Interviewer: The target is the HicB-like antitoxin domain-containing protein of Microvirga aerophila: METIRLIVEKITLGEETAARVWSPDCSGLGIIAKSHEEAVTLANRAVADLRKSRGQDRPYETVVLRSTSDLSRRRRPGPQPLHR

The starting antibody Fv is: VH: QVQLVQSGAEVKKPGSSVKVSCKASGYTFTSYDIHWVRQAPGQGLEWMGVILPLYDMADYNQRFKGRVTITADESTSTAYMELSSLRSEDTAVYYCARLDLRSFALDYWGQGTLVTVSS VL: DIVMTQTPLSLSVTPGQPASISCRSSRSVQGYSSFTLLHWYLQKPGQSPQLLIYKVSNRFIGVPDRFSGSGSGTDFTLKISRVEAEDVGVYYCSQQDFKPTTFGQGTKLEIK

Modelled complex:
């Protein structure tokens, strides 16, 4: 079972917020949405489409993480993973 | 004032590698992504990849995967793009550019670095 | 990959006259993001590209109001209401909805 980490980052610049999703496990993923929930929904669809286009048919699951301290241990304090 | 200053022009032989630097100033380096885009002489723009400096994570245009490596050094606010196994068709001006979080577009570009690959 | 097709590829305009550049994508530019991430850049002779219009219709800071963008789905247009000498260069549309980011072939604007 392959695990695809969905890294959700809040984008705040002045008065507006958005969420973006990227993944160290899925090249080409780059989702920008108006909310966390929408970003995750769009990202799950995009992962499925990217893997299909690449002939990647092995079983997988996605795991939602907020801020990637565990992935990028040298960069940030360890925030907790978001619920899947 | 946001600036992206790139390293100077290079002349390379086929089969070698080149590493272009992009030094950022005037903003918090780790808060923005750095993209790399190239332009062959007389041609259009071609996206190569991106680095997210805060996470030390890069992603690439699949047509370059295996030959391109994009990195960042937070301590010097500098991004790097290395292209290996150079061929004549890699002759181009290489740009770094910053993703603007309001426009979600590339708002500031480096001056460009000409890389010439010739025998 | 999403192919961006610009027409015309070259445009020669008398100063003070309007210009219009079309950009068509091979599929909808609003596929995976909540925003239509369709942008326009100008590369003046000898310079790096510069951002003109972002998210279809928003002018970047400092861009004159004679530039406007419109469109949706797969069809987008950049208009210049009155072309001036400083507008010469190559115009590129770009989408950032799906990686890889792709650009149109460019439209070279010249003064007649």
């Amino acid at each position: 079972m392959e695990t695809i980490r969905l890294i959700v980052e809040k984008i705040t610049l002045g008065e507006e917020t958005a969420a973006r999703v990227w993944s160290p496990d899925c090249s080409g993923l780059g989702i920008i949405a108006k909310s966390h929930e929408e970003a995750v929904t769009l990202a799950n669809r995009a992962v499925a489409d990217l893997r299909k286009s690449r002939g990647q048919d092995r079983p997988y699951e996605t795991v939602v993480l907020r801020s990637t301290s565990d992935l990028s241990r040298r960069r940030r304090p360890g925030p907790q993973p978001l619920h899947r | 004032q946001v600036q992206l200053v790139q390293s100077g022009a290079e002349v390379k032989k086929p089969g070698s590698s080149v590493k272009v630097s992009c030094k950022a100033s005037g903003y918090t380096f780790t808060s923005y992504d750095i993209h790399w885009v190239r332009q062959a002489p007389g041609q259009g723009l071609e996206w190569m990849g991106v680095i997210l400096p805060l996470y030390d994570m890069a992603d690439y245009n699949q047509r370059f995967k295996g030959r391109v490596t994009i990195t960042a050094d937070e301590s010097t606010s500098t991004a790097y793009m290395e292209l290996s196994s150079l061929r004549s068709e890699d002759t181009a001006v290489y740009y770094c550019a910053r993703l603007d979080l309001r426009s979600f577009a590339l708002d500031y570009w480096g001056q460009g670095t000409l890389v010439t690959v010739s025998s | 990959d999403i192919v961006m097709t610009q027409t015309p590829l070259s445009l020669s305009v008398t100063p003070g006259q309007p210009a219009s550049i079309s950009c068509r994508s091979s599929r909808s530019v609003q596929g995976y993001s909540s925003f239509t991430l369709l942008h326009w850049y100008l590369q003046k002779p000898g310079q790096s590209p510069q951002l003109l219009i972002y998210k279809v219709s928003n002018r970047f800071i400092g861009v004159p109001d004679r530039f406007s963008g419109s469109g949706s789905g797969t069809d987008f247009t950049l208009k210049i209401s009155r072309v001036e000498a400083e507008d010469v260069g190559v115009y590129y549309c770009s989408q950032q909805d799906f990686k890889p980011t792709t650009f149109g072939q460019g439209t070279k604007l010249e003064i007649k």

Designer: Every structure and binding outcome here is predicted by computation, not measured.

Interviewer: The first round makes H:Asp33Gly and H:Tyr55Ser, with H: and L: marking the antibody's heavy and light chains, each numbered sequentially. H:Asp33 forms a salt bridge with target Arg20, and H:Tyr55 lies against target Glu9, Trp22 and Thr68. Does the binder hold on any differently?

Designer: Its predicted hold is far weaker, and no reliable binding arrangement emerges. Removing a charge pair and a broad aromatic surface probably costs too much, though their shares can't be separated.

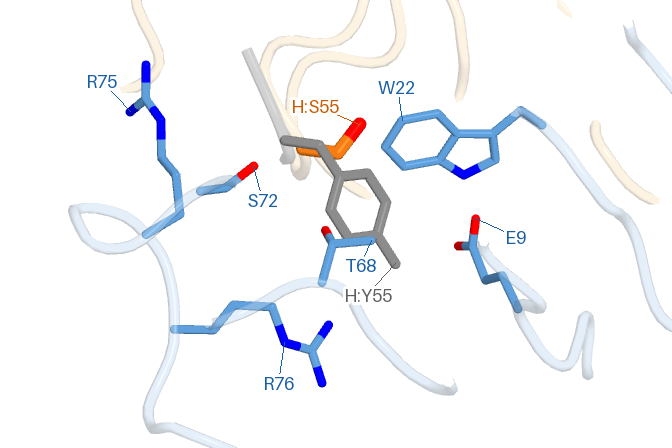
H:Tyr55Ser overlaid on the earlier pose near target Glu9, Trp22 and Thr68, with the old side chain gray, the new orange and target residues blue. Here and below, any dashes link polar atoms that lie close in one sampled model; the text goes by what most predictions agree on, which may be fewer bonds.

Interviewer: H:Pro53Glu changes a CDR-H2 residue with no steady target contact. Improvement or regression?

Designer: Neither; predicted binding is on par, so the starting design stays. The glutamate hydrogen-bonds to target Arg74 through backbone, apparently adding little.

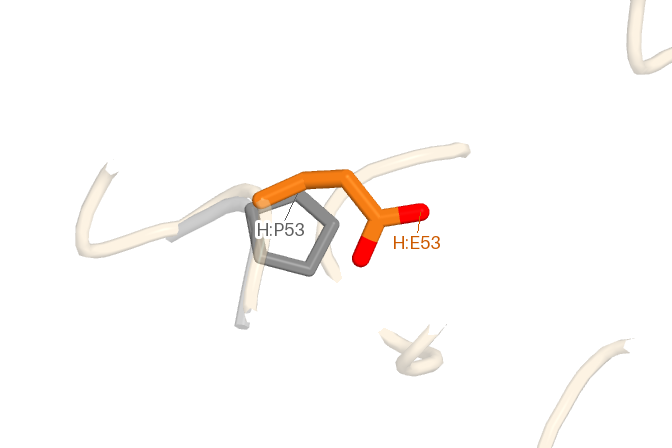
H:Pro53Glu, with no target residue close enough to draw.

Interviewer: Next come H:Leu52Phe, H:Asp56Asn and L:Phe35Gln. H:Leu52 rests on target Trp22, H:Asp56 grazes target Arg75, and L:Phe35 covers target Ile32, Ala33 and Lys34. What happens to affinity?

Designer: It is predicted to fall sharply, leaving no trustworthy pose. Phenylalanine may crowd the tryptophan, or polar glutamine may poorly replace a greasy ring, but no replacement is tested alone.

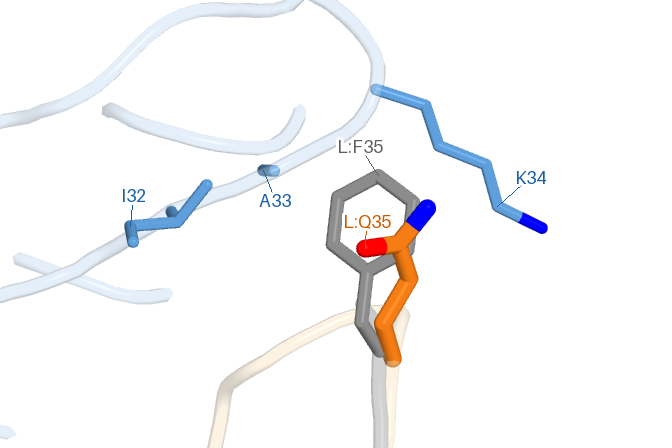
L:Phe35Gln overlaid on the earlier pose near target Ile32, Ala33 and Lys34.

Interviewer: L:Ser33, in CDR-L1, sits against target Ile32 and hydrogen-bonds to its backbone. Is L:Ser33Asp expected to increase affinity?

Designer: No, a large decrease is expected, and the binder can't be placed with confidence. Serine probably fits closely against this strand, where aspartate brings extra bulk and charge and can't donate a side-chain hydrogen bond.

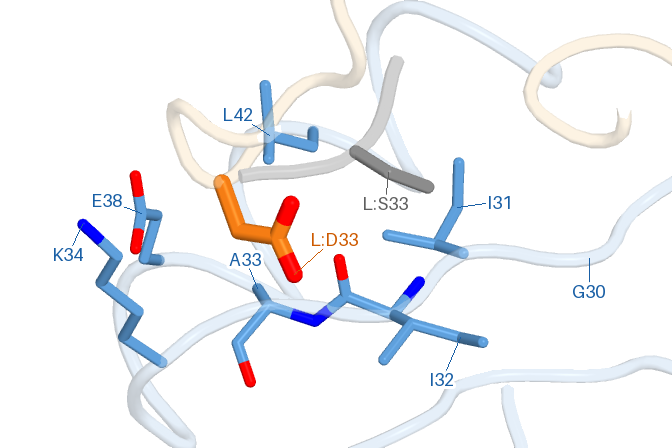
L:Ser33Asp overlaid on the earlier pose near target Ile32, Lys34 and Glu38.

Interviewer: Take H:Tyr55Ile, H:Leu99Asp and L:Ser33Tyr. H:Tyr55 meets target Glu9, Trp22 and Thr68, H:Leu99 brushes target Arg20, and L:Ser33 bonds to target Ile32. Better binder or worse?

Designer: Far worse in the prediction, again without a dependable pose. Tyrosine may be too large for the serine's place, though either heavy-chain replacement could also be responsible.

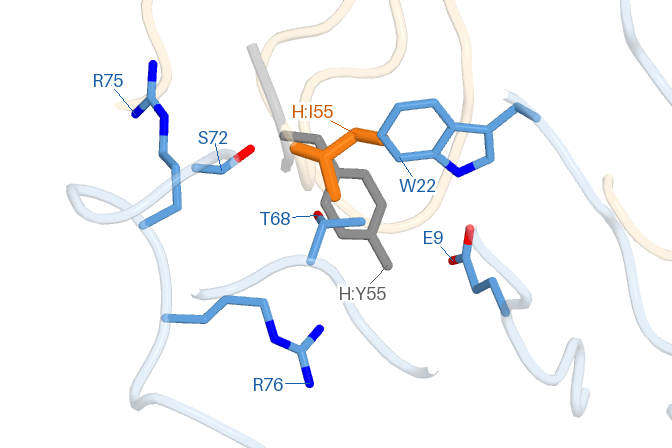
H:Tyr55Ile overlaid on the earlier pose near target Glu9, Trp22 and Thr68.

Interviewer: H:Ser103Val in CDR-H3 and L:Gly31Gln in CDR-L1 replace residues without steady target contacts. Does the grip change?

Designer: Yes, the modelled grip improves, making this the current lead. The valine skims target Leu13, and the glutamine lightly meets target Leu42, Arg45 and Asp49. L:Phe35 gains target Leu13, while H:Leu101 loses target Ile11. Better coverage of Leu13 may help, but such faint contacts don't fully explain the gain.

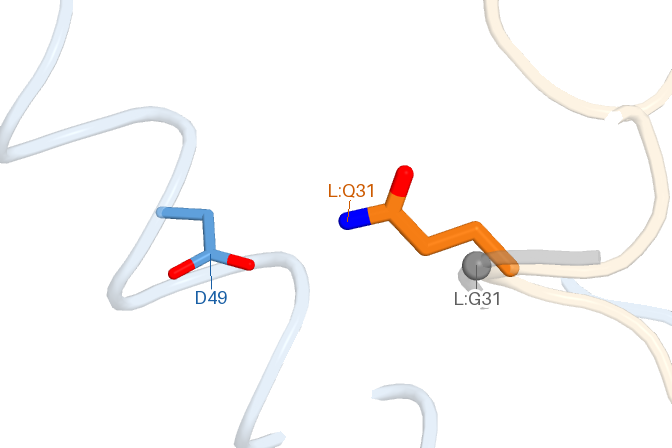
L:Gly31Gln near target Asp49.

Interviewer: H:Met57 lies against target Trp22 and Pro24. Is H:Met57Phe a step forward or back?

Designer: A predicted step forward, and it joins the current lead. Phenylalanine keeps those contacts and adds target Ser23. A flat, rigid ring likely fits the tryptophan and proline better than flexible methionine does.

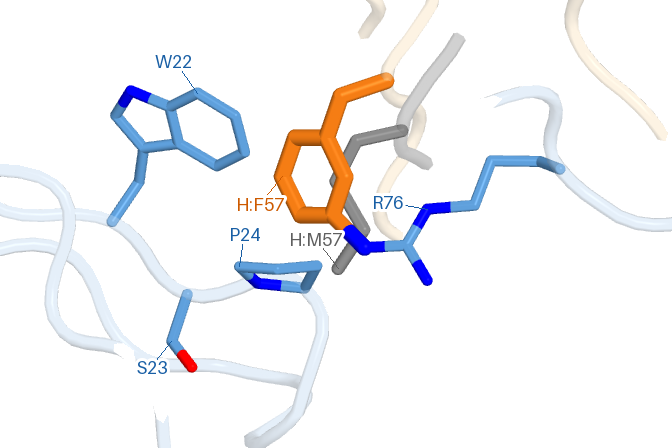
H:Met57Phe near target Trp22, Ser23 and Pro24.

Interviewer: Now H:Tyr55Asn with L:Leu37Phe. H:Tyr55 hydrogen-bonds to target Glu9 and contacts target Trp22 and Ser67, while L:Leu37 just reaches target Ile32. What does that do to affinity?

Designer: It lowers predicted affinity. Asparagine retains only Trp22, and L:Phe35 loses target Ala18. The new phenylalanine reaches target Leu13 and Ile32, and H:Arg102 gains a backbone bond to target Gly14, but these seemingly don't compensate. Losing tyrosine's ring and reach is a plausible cause, though not isolated.

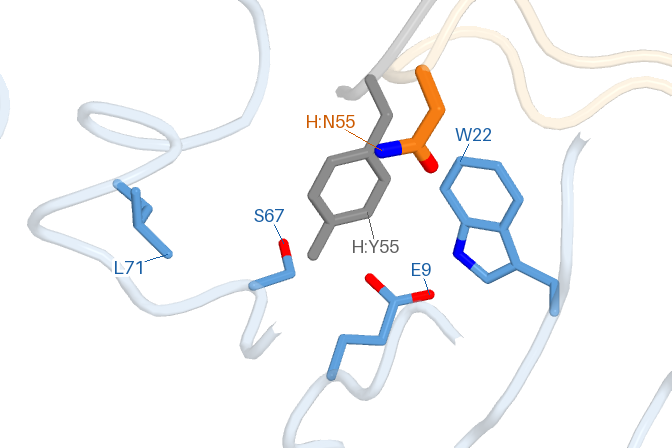
H:Tyr55Asn near target Glu9, Trp22 and Ser67.

Interviewer: H:Ala58 grazes target Arg76, as L:Leu37 does target Ile32. Should H:Ala58Leu with L:Leu37Met raise affinity?

Designer: No, a decrease is expected. The new leucine finds no steady contact, methionine settles against Ile32, and L:Phe35 again loses target Ala18. Both replacements of L:Leu37 accompany that loss, so they may nudge the neighbouring ring aside.

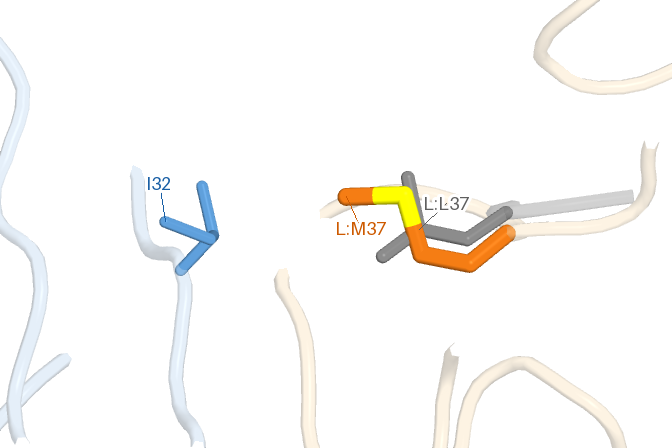
L:Leu37Met near target Ile32.

Interviewer: Consider H:Asp100Asn, L:Tyr32Lys and L:Asp97Asn. H:Asp100 has no steady contact, L:Tyr32 lies on target Ala46 and Asp49 and hydrogen-bonds to the latter, and L:Asp97 brushes target Gly30. A stronger or weaker binder?

Designer: Stronger, as modelled, and all three enter the current lead. The lysine only skims target Lys34, and the asparagines contact no more than the aspartates did, but the pose shifts. H:Arg102 bonds backbone to backbone with target Gly14, as does L:Ser33 with target Lys34, and H:Phe104 gains target Leu13. L:Ser33 and L:Ser34 give up some contacts around target Ile32 and Ala33. The new seating may explain the gain, though no single replacement can take credit.

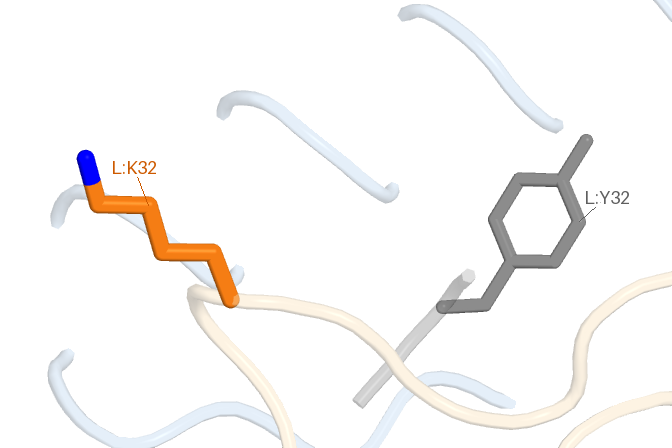
L:Tyr32Lys, with the old binder overlaid on the new pose and no target residue close enough to draw.

Interviewer: Besides that backbone bond to target Lys34, L:Ser33 now touches target Glu38. Does L:Ser33Pro alter the hold?

Designer: Yes, the predicted hold weakens drastically, with no credible pose. Proline lacks a backbone NH and restricts the loop's shape. Together with aspartate and tyrosine, it suggests this close fit tolerates little besides serine.

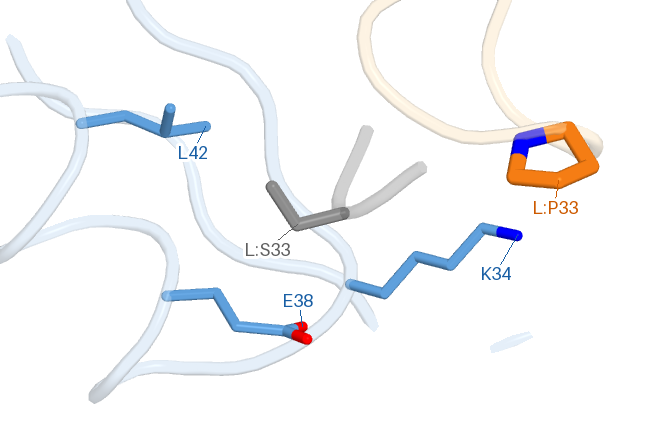
L:Ser33Pro overlaid on the earlier pose near target Lys34, Glu38 and Leu42.

Interviewer: This round combines H:Phe57Ile, H:Phe104Tyr and L:Lys32Tyr. H:Phe57 covers target Trp22, Ser23 and Pro24, H:Phe104 contacts target Ile11, Leu13 and Ile32, and L:Lys32 grazes target Lys34. Improvement or regression?

Designer: A predicted regression. Isoleucine loses Ser23. H:Tyr104 hydrogen-bonds to target Arg20 but leaves Leu13, and H:Leu52 loses Arg20. L:Tyr32 regains target Asp49, while L:Ser33 trades its Lys34 bond for the earlier one to Ile32. The added polar contacts apparently don't repay the lost packing and seating, though the causes are entangled.

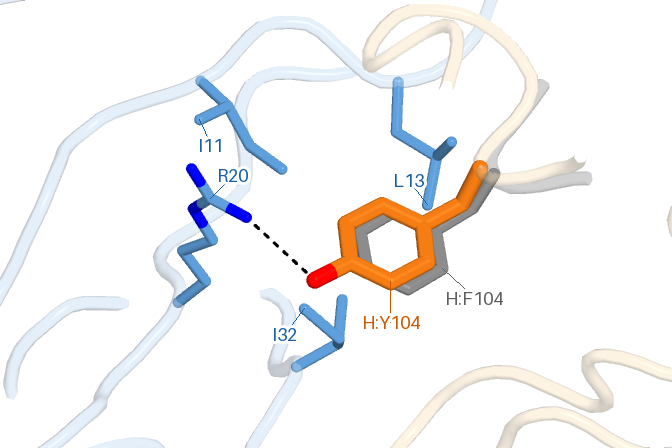
H:Phe104Tyr near target Ile11, Leu13, Arg20 and Ile32.

Interviewer: H:Leu54 rests on target Arg73, and H:Asp59 touches target Ser27 and bonds to the backbone of target Gly28. What do H:Leu54Glu and H:Asp59Asn do to affinity?

Designer: They lower it greatly in the prediction. The glutamate contacts target Ser72 and lands near target Glu9, where like charges probably repel. Asparagine bonds to the backbone of Gly28 and target Leu29 but leaves Ser27, and L:Lys99 loses its own bond to Leu29. Either replacement could contribute.

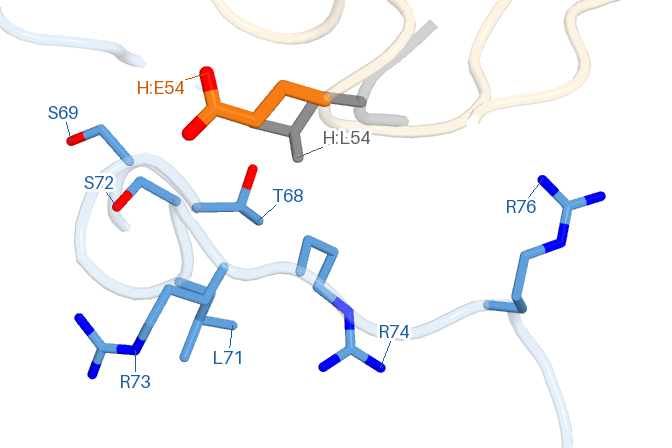
H:Leu54Glu near target Ser72, Arg73 and Arg74.

Interviewer: L:Phe35 now spans target Leu13, Ala18, Ile32 and Lys34. Is L:Phe35Tyr expected to increase affinity?

Designer: No real change is expected, so phenylalanine stays. Tyrosine preserves the packing and hydrogen-bonds to target Glu16, while L:Lys99 loses target Gly30. The ring probably does the work, since an exposed hydrogen bond must compete with water.

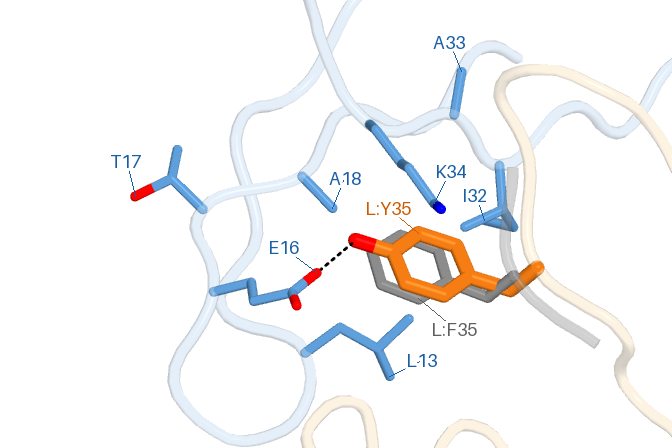
L:Phe35Tyr near target Leu13, Glu16, Ala18, Ile32 and Lys34.

Interviewer: H:Pro53 still has no steady contact. Does H:Pro53Leu make a better or worse binder?

Designer: Neither; predicted binding stays comparable, and proline remains. Leucine makes no lasting contact either, although H:Phe104 picks up target Arg20. As with glutamate, the side chain here seems to matter little.

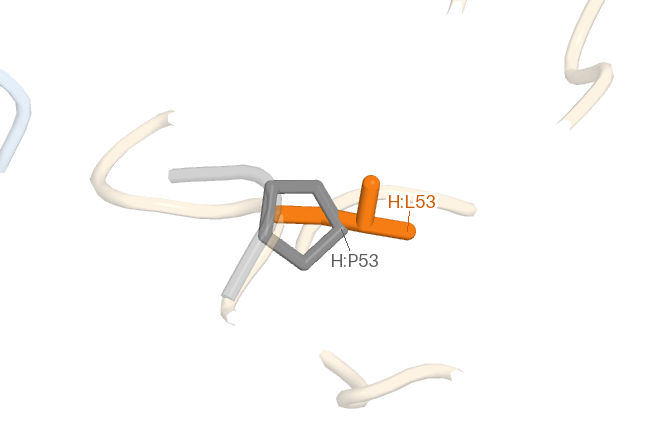
H:Pro53Leu, with no target residue close enough to draw.

Interviewer: Which design comes out best overall?

Designer: The one carrying H:Met57Phe, H:Asp100Asn, H:Ser103Val, L:Gly31Gln, L:Tyr32Lys and L:Asp97Asn. It is predicted to bind far better than the start, with a confidently modelled interface: VH: QVQLVQSGAEVKKPGSSVKVSCKASGYTFTSYDIHWVRQAPGQGLEWMGVILPLYDFADYNQRFKGRVTITADESTSTAYMELSSLRSEDTAVYYCARLNLRVFALDYWGQGTLVTVSS VL: DIVMTQTPLSLSVTPGQPASISCRSSRSVQQKSSFTLLHWYLQKPGQSPQLLIYKVSNRFIGVPDRFSGSGSGTDFTLKISRVEAEDVGVYYCSQQNFKPTTFGQGTKLEIK

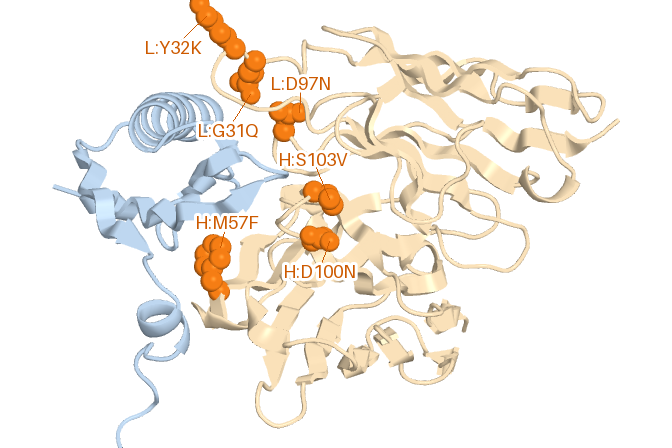
The final complex, with the target pale blue, the binder pale orange and side chains differing from the start as orange spheres.

Interviewer: What does this target want from a binder?

Designer: The predictions favor nonpolar cover over two patches. Around target Trp22 and Pro24, that means H:Leu52, H:Tyr55 and especially an aromatic ring at H:57. Over target Ile11, Leu13, Ala18 and Ile32, it means H:Phe104 and either phenylalanine or tyrosine at L:35, with L:Leu37 alongside.

The favored design also pairs H:Asp33 with target Arg20, and bonds to exposed target backbone through H:Asp59, H:Arg102, L:Ser33, L:Ser34 and L:Lys99. It has lysine rather than tyrosine at L:32, though that choice is never tested alone.

The clearest thing to avoid is a bulky, charged or backbone-restricting residue at L:33. Less certainly, since they come in combinations, the predictions disfavor shrinking H:Tyr55, placing an acid at H:54 near target Glu9, and trading hydrophobic packing for an extra hydrogen bond.